Side-chain substitutions in a nanobody designed against a tetratricopeptide repeat protein

The target was a tetratricopeptide repeat protein from Haemophilus influenzae.

Target sequence: MEAANKGDYQTALKLLQPLAAQGHAKAQFNLGTMYHNGEGVKRDLSKAKEWLRKACDKDNKKARDTLKM

Starting nanobody, numbered sequentially rather than by an antibody scheme: QVQLVESGGGLVQAGGSLRLSCAASGRTSSDDTYGWFRQAPGKERDIVAAILPSEGITYYADSVKGRFTISRDNAKNTVYLQMNSLKPEDTAVYYCNAVDIWLPVPEMKFSWGQGTQVTVSS

Computed backbone of the complex, before any changes:
């Protein structure tokens, strides 16, 4: 289970990173939560906040809630 | 769960074209995001192109921009990758994949096909 999740996290990164770079708000939110929780990447709250703020600028409520954490 | 079958690969000379197909069956959803990935020998499986469901938004890796076009036909549950101006460095096994990116990341499950070989000779 954990090994399968690790493979899925790497695939998620490869898909979400370019979409987030294009400005896709859900991708930015998901990438931010990956950094916030250390999912497939080393936990990095600075990067998490950066991505979540970008998603928040596109009026994503879940991104705003995560930033308050 | 969704089952994916890639087809349309083959041997082609540089400068040529191929059209790959990814036929989806089983539990399919119009909300799935489809991606084409490729893996050359000894390399990681990397993204080539993606197509999102709700807005028709597409992504292309820089190495294929202007040469490859991803499209989908929801009525046929099929995603296509039109590959033009092929180069030897495009040689790889091409895989399609489907995932719902609106799910929380820990809940995402990526469905993969078996792959189709594309070989571009100089």
């Amino acid at each position: 289970m954990e090994a399968a999740n690790k493979g899925d996290y790497q695939t998620a990164l490869k898909l979400l990173q370019p979409l987030a770079a294009q400005g896709h708000a859900k991708a930015q939110f998901n990438l931010g939560t990956m950094y916030h929780n250390g999912e497939g990447v080393k936990r990095d709250l600075s990067k998490a906040k950066e991505w979540l703020r970008k998603a928040c600028d596109k009026d994503n409520k879940k991104a705003r809630d995560t930033l308050k954490m | 769960q969704v089952q994916l079958v890639e087809s349309g690969g083959g041997l082609v000379q540089a400068g040529g074209s191929l059209r790959l197909s990814c036929a989806a069956s089983g539990r399919t959803s119009s909300d799935d995001t489809y991606g084409w990935f490729r893996q050359a020998p000894g390399k990681e499986r990397d993204i080539v192109a993606a197509i999102l469901p709700s807005e028709g938004i597409t992504y292309y890796a820089d190495s294929v921009k202007g040469r490859f076009t991803i499209s989908r036909d929801n009525a046929k549950n099929t995603v296509y990758l039109q590959m033009n101006s092929l180069k030897p460095e495009d040689t790889a096994v091409y895989y399609c994949n489907a995932v719902d990116i609106w799910l929380p990341v820990p809940e995402m499950k990526f469905s993969w096909g078996q792959g189709t070989q594309v070989t571009v000779s100089s």

All structures were modelled, and every effect on binding is a prediction, not a measurement.

(1) The substitutions T33I and F110I were together predicted to be neutral for binding relative to the starting design, which remained the incumbent. In the binder's CDR1, isoleucine at 33 kept threonine's contact with target L15 and also reached L19. In CDR3, isoleucine at 110 held target D8 and T11 but lost the ring's contact with A12. A gain at one site may have offset a loss at the other.

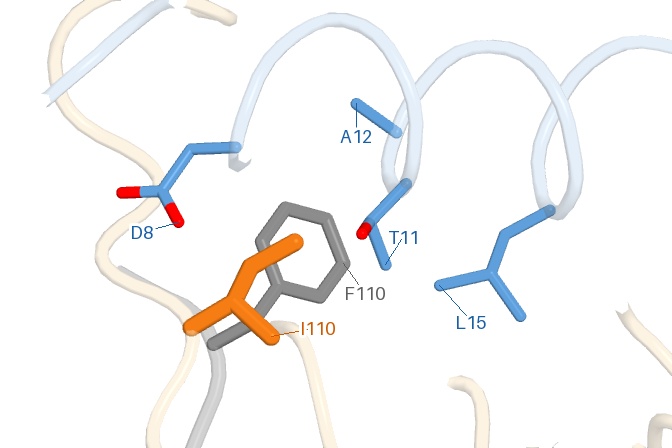
F110I is shown with the old side chain in gray, the new one in orange and target D8, T11, A12 and L15 in blue. Here and below, any dashes link polar atoms that lie close in one sampled model; the text goes by what most predictions agree on, which may be fewer bonds.

(2) In this binder, W102Y was predicted to boost binding, and the mutant became the incumbent. Tryptophan and tyrosine at this CDR3 position both rested against target K26, so the contacts did not explain the gain. An aromatic face can lie along the hydrocarbon stem of a lysine, and the smaller, more polar ring may have been easier to accommodate.

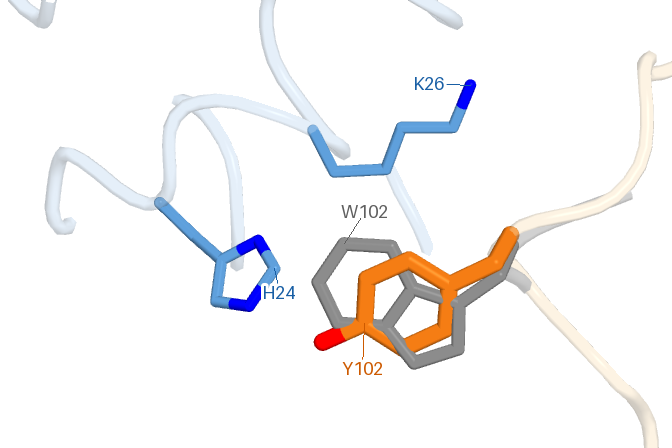
W102Y is shown beside target H24 and K26.

(3) In terms of predicted binding, V99T was neither a gain nor a loss, and the incumbent stayed. Both side chains at this CDR3 position only grazed target L15. Threonine has nearly the shape of valine, with a hydroxyl replacing one methyl, and so marginal a contact was probably insensitive to the added polarity.

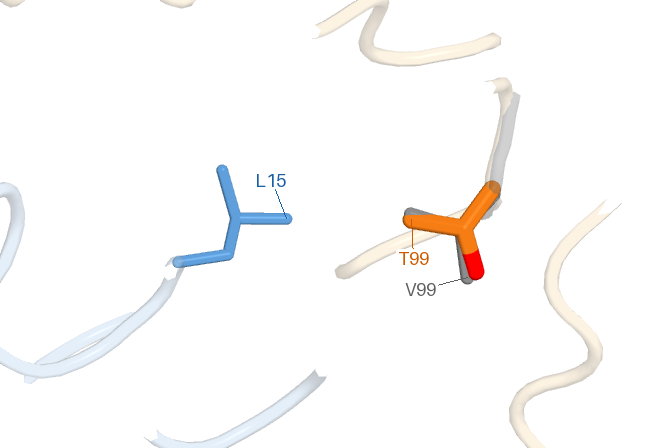
V99T is shown near target L15.

(4) In models of the complex, the Y59M mutant bound more favorably than the incumbent and replaced it. Tyrosine in CDR2 had lain against target P18 and Q22; methionine kept both and added L19. Its flexible, nonpolar chain plausibly fitted this largely hydrophobic helical surface better than a rigid ring. The gain came although binder R45 lost a backbone hydrogen bond to target K14, and binder I101 lost contact with target L16.

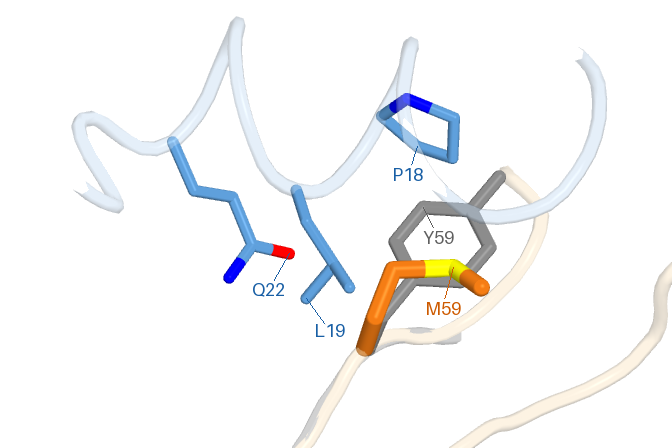
Y59M is shown with target P18, L19 and Q22.

(5) The next mutant carried F110Y; in predicted binding it matched the incumbent, and it was not retained. Tyrosine preserved the ring's contacts with target D8, T11 and A12 and added a hydrogen bond to the A12 backbone. That bond brought no evident benefit, perhaps because it only repaid the cost of taking the hydroxyl out of water.

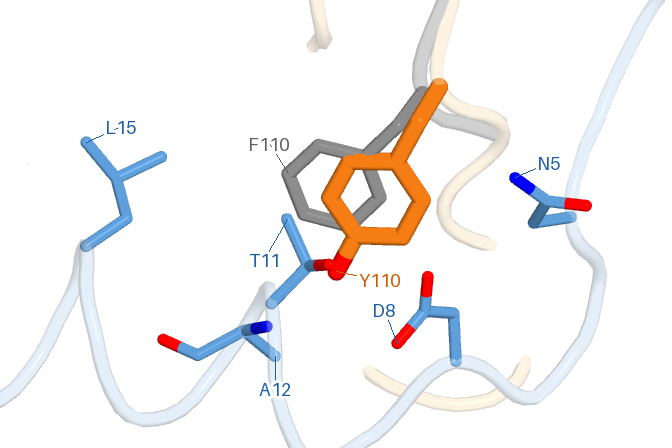
F110Y is shown among target N5, D8, T11, A12 and L15.

(6) I101L with F110L was predicted to be strongly detrimental to binding relative to the incumbent, and was discarded. Leucine at 101 in CDR3 kept the backbone hydrogen bond to target N30 and added contacts with L15 and L16, whereas leucine at 110 lost target A12. Removing the ring may have been costly, but the pair did not isolate it, and the first mutant had lost the same contact without a net penalty.

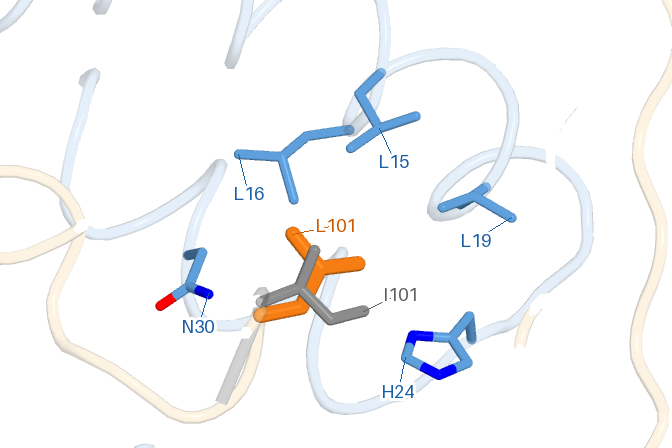
I101L is shown with target L15, L16, L19, H24 and N30.

(7) In this binder, L52V with E107R improved computed binding, and both were carried forward. The shorter valine in CDR2 stayed against target L19 but gave up H24. In CDR3, glutamate had made no lasting contact, whereas arginine lay against target M1. Nearby, binder K109 gained target E2 and A3; elsewhere, binder R45 recovered its bond to target K14 and binder Y102 drew back from target K26. The charge reversal may have suited the acidic E2 region of the target, although neither substitution could be credited alone.

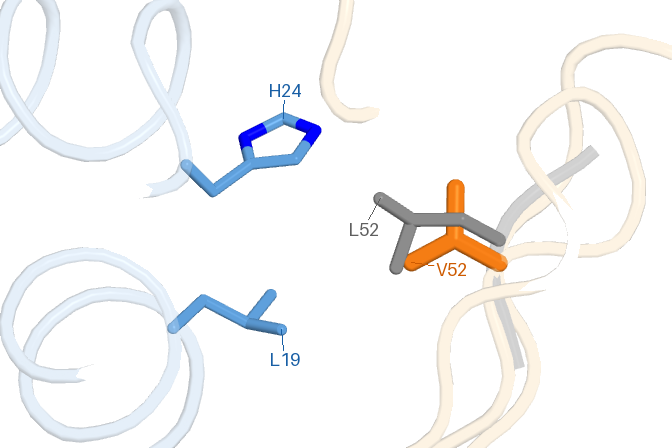
L52V is shown beside target L19 and H24.

(8) In terms of predicted binding, Y102A was a large step backward from the incumbent. Alanine sat against target K26, which tyrosine by now only brushed. Further along CDR3, however, P106 lost its main-chain hydrogen bond with target A4, and K109 lost target E2. The ring may therefore have mattered more for the shape of the loop than for direct contact.

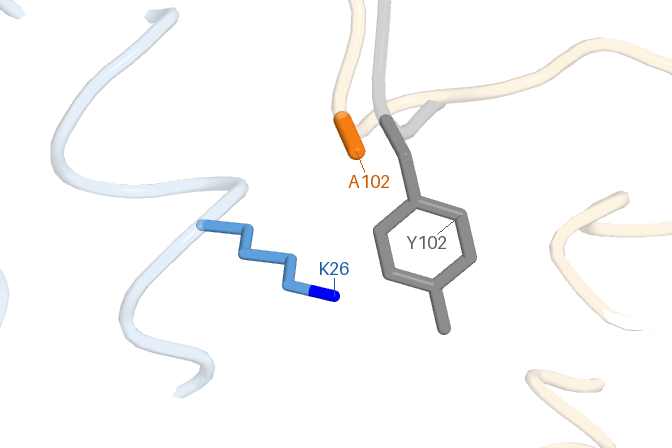
Y102A is shown next to target K26.

(9) In the modelled complex, the I101V mutant bound far less favorably than the incumbent. The backbone hydrogen bond to target N30 survived, but binder K109 lost its salt bridge with target D8, and framework F37 lost contact with target K14. Valine is only one carbon smaller, and the local contacts did not account for so large an effect. That carbon possibly helped to seat the loop.

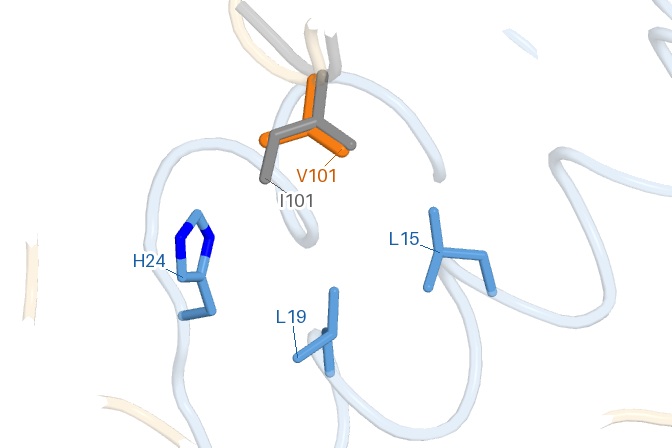
I101V is shown with target L15, L19 and H24.

(10) The next mutant combined I101L and P106D; its predicted binding equalled that of the incumbent, which was kept. Leucine maintained the backbone bond to target N30, and aspartate the one to target A4. Where proline had rested on target E39, aspartate placed a like charge close by, without a net penalty. Unless the two effects cancelled, position 101 accepted a nonpolar residue of the same size, which pointed to F110L as the likelier liability in the sixth mutant.

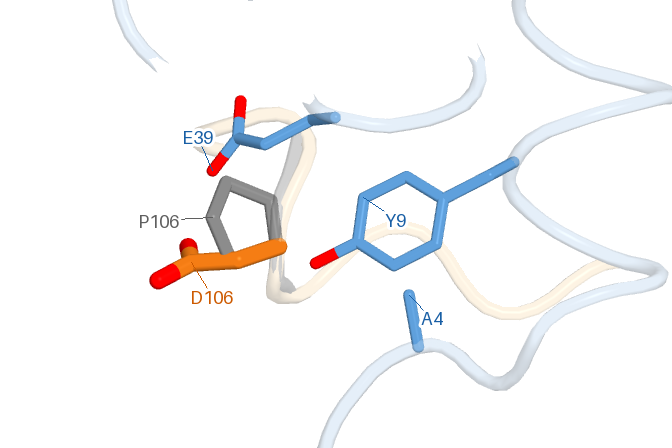
P106D is shown with target A4, Y9 and E39.

(11) I57F was expected to be detrimental to binding relative to the incumbent. Isoleucine in CDR2 had only skimmed target L19, Q22 and H24, while phenylalanine pressed against all three and G23. At the same time, binder V52 lost target L19, and binder T58 lost its backbone hydrogen bond to target Q22. The bulky ring apparently made its contacts at its neighbors' expense.

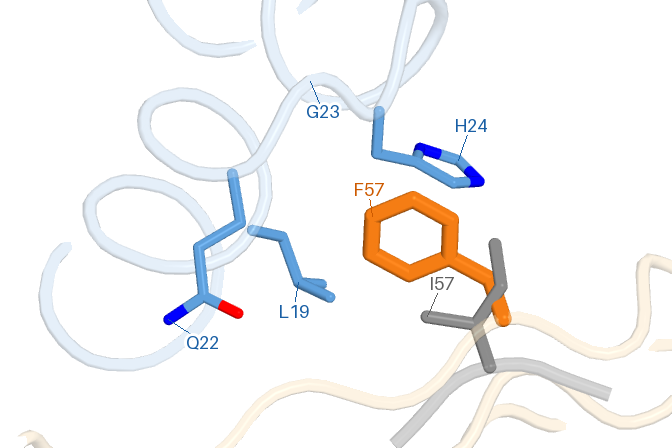
I57F is shown with target L19, Q22, G23 and H24.

(12) In this binder, which now carried V52 and R107, F110Y reduced predicted binding. Tyrosine formed hydrogen bonds to the backbone of target D8 and A12 but lost phenylalanine's contact with L15. The links from binder P106 and K109 to target A4 and E2 also disappeared. Since the same substitution had been neutral earlier, the hydroxyl may have disturbed a loop arrangement that arose only with the seventh mutant.

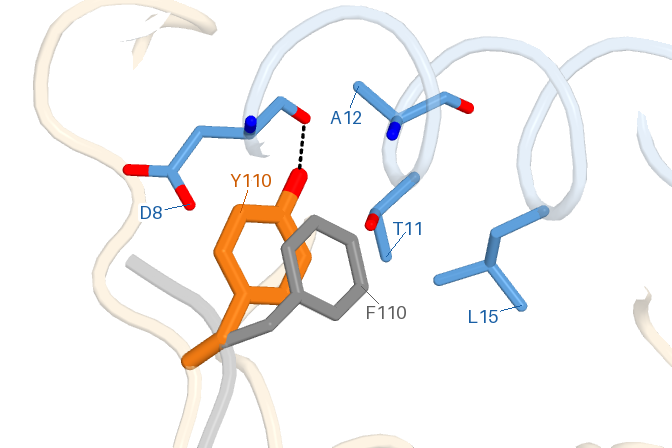
F110Y is shown beside target D8, T11, A12 and L15.

(13) In terms of computed binding, M59T with L103Q was a step back from the incumbent. Threonine still touched target P18 and L19, and exchanged packing against Q22 for a hydrogen bond. In CDR3, glutamine at 103 lost leucine's backbone hydrogen bond to target N30 and scarcely reached that residue. Both substitutions made a nonpolar side chain polar, and either could have caused the decline.

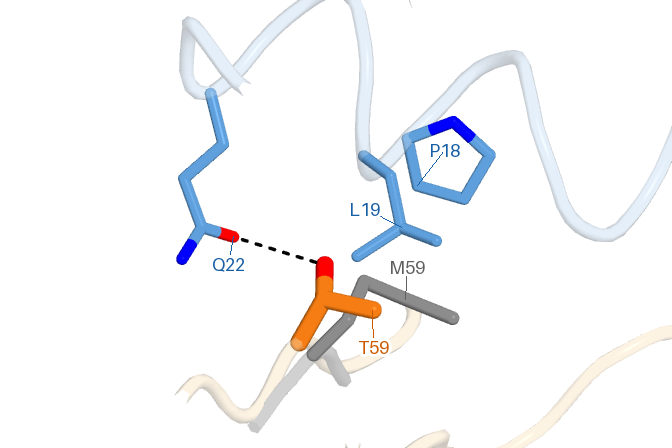
M59T is shown with target P18, L19 and Q22.

(14) In models of the complex, the Y102S mutant bound less favorably than the incumbent. Like alanine, serine made closer contact with target K26, while binder P106 lost its bond to target A4 and binder K109 left target E2 and A3. A small hydroxyl-bearing residue thus seemed unable to replace the ring, although the contacts did not show why it cost less than alanine.

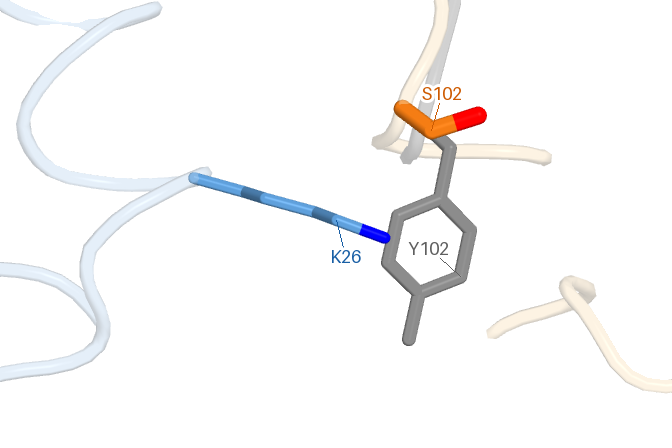
Y102S is shown near target K26.

(15) The next mutant carried Y102I; in predicted binding it fell far short of the incumbent. Isoleucine also settled against target K26, and the same links to target E2, A3 and A4 were lost. Hydrophobic bulk was evidently not enough, which suggested that the loop depended on a flat aromatic side chain here.

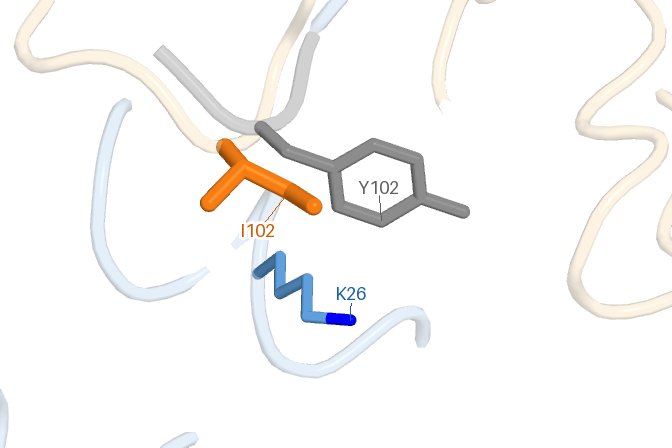
Y102I is shown beside target K26.

(16) I101T with F110N was predicted to be highly detrimental to binding relative to the incumbent. Threonine kept the backbone bond to target N30. Asparagine hydrogen-bonded to target D8 and touched T11, but abandoned the nonpolar A12 and L15 that phenylalanine had covered. Binder E55 also lost its hydrogen bond to target H24. Reduced hydrophobic bulk at either site could have been responsible.

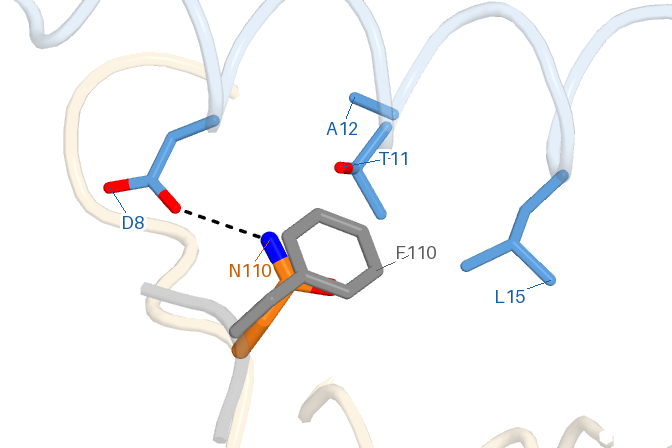
F110N is shown with target D8, T11, A12 and L15.

(17) In this binder, P106I left predicted binding essentially unaltered and was not adopted. Isoleucine retained the main-chain bond with target A4 and the contact with E39, and additionally reached Y9. Together with the aspartate result, this suggested that the backbone at 106 mattered more than its side chain.

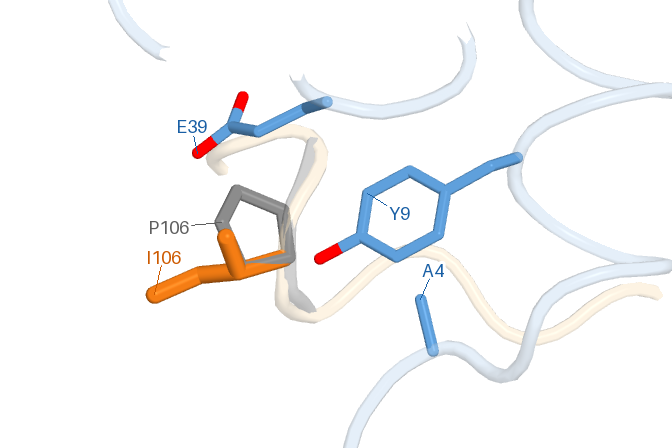
P106I is shown among target A4, Y9 and E39.

(18) In terms of predicted binding, R107P was a major step backward from the incumbent. Arginine's contact with target M1 vanished, and proline found no stable partner. Binder P106 and K109 also lost their hold on target E2, A3 and A4. Proline removes a long, positive side chain and constrains the backbone, and either change could have released the loop from the target's N-terminal segment.

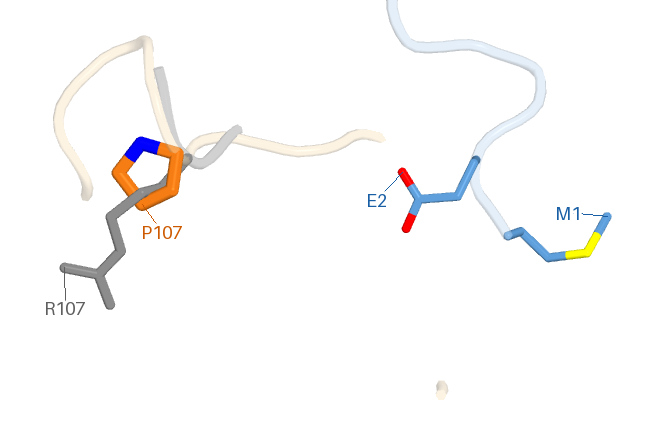
R107P is shown with target M1 and E2.

(19) In the modelled complex, the L103T mutant bound less favorably than the incumbent. Threonine lost the backbone hydrogen bond to target N30, as glutamine had, and binder K109 lost target E2 and A3 along with its salt bridge to D8. Because the N30 bond came from the binder's main chain, leucine probably contributed by positioning the loop.

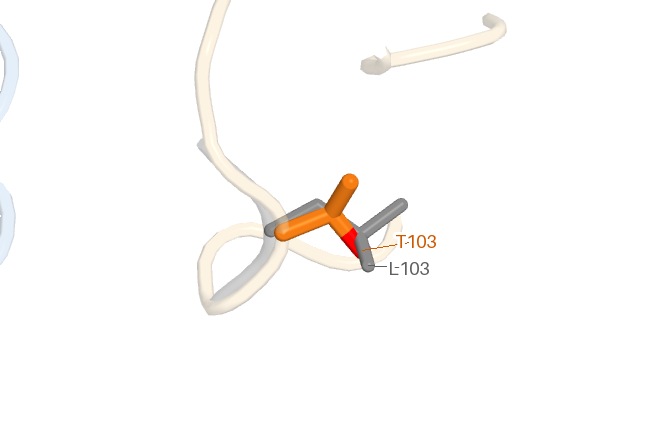
L103T is shown with no target residue near enough to be drawn.

The best design was the seventh mutant, which carried L52V, Y59M, W102Y and E107R. It was predicted to bind far better than the starting nanobody, and its interface was modelled with confidence.

Final sequence: QVQLVESGGGLVQAGGSLRLSCAASGRTSSDDTYGWFRQAPGKERDIVAAIVPSEGITMYADSVKGRFTISRDNAKNTVYLQMNSLKPEDTAVYYCNAVDIYLPVPRMKFSWGQGTQVTVSS

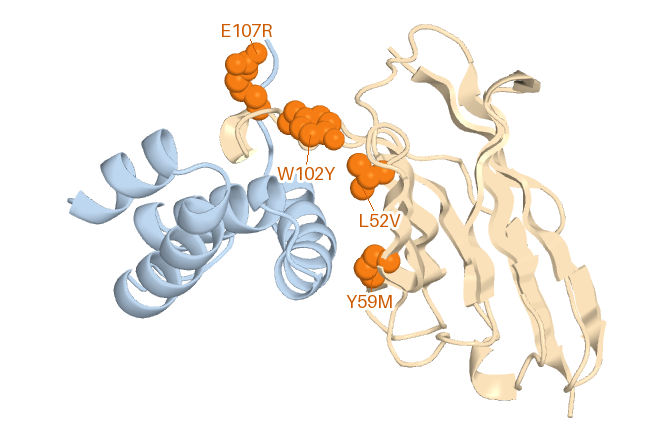
The final complex is shown with the target in pale blue, the binder in pale orange and the side chains that differ from the start as orange spheres.

The predictions favored a binder that covered the target's helical surface from T11 to L19 with largely nonpolar side chains. Binder T33, F37, I47, V52 and W112 contributed, while framework E44 and R45 held target K14 through a salt bridge and a backbone hydrogen bond; the framework positions were never varied. Flexible methionine was preferred at binder position 59, against target P18, L19 and Q22. At 110, no replacement improved on phenylalanine, which spanned target D8, T11, A12 and L15.

They also favored a CDR3 whose backbone bonded to target N30 from positions 101 and 103, and to target A4 from 106. This went with isoleucine or possibly leucine at 101, tyrosine at 102 and leucine at 103. Arginine at 107, introduced together with V52, met target M1, and binder K109 paired with target D8. Positions 99 and 106 tolerated the changes tried.

The models argued against a bulky ring at 57, a smaller residue at 101, a nonaromatic one at 102, a polar one at 103 or 110, and proline at 107. Extra contacts at a substituted position were no guarantee of better predicted binding, particularly when CDR3 lost its hold on the target's first four residues.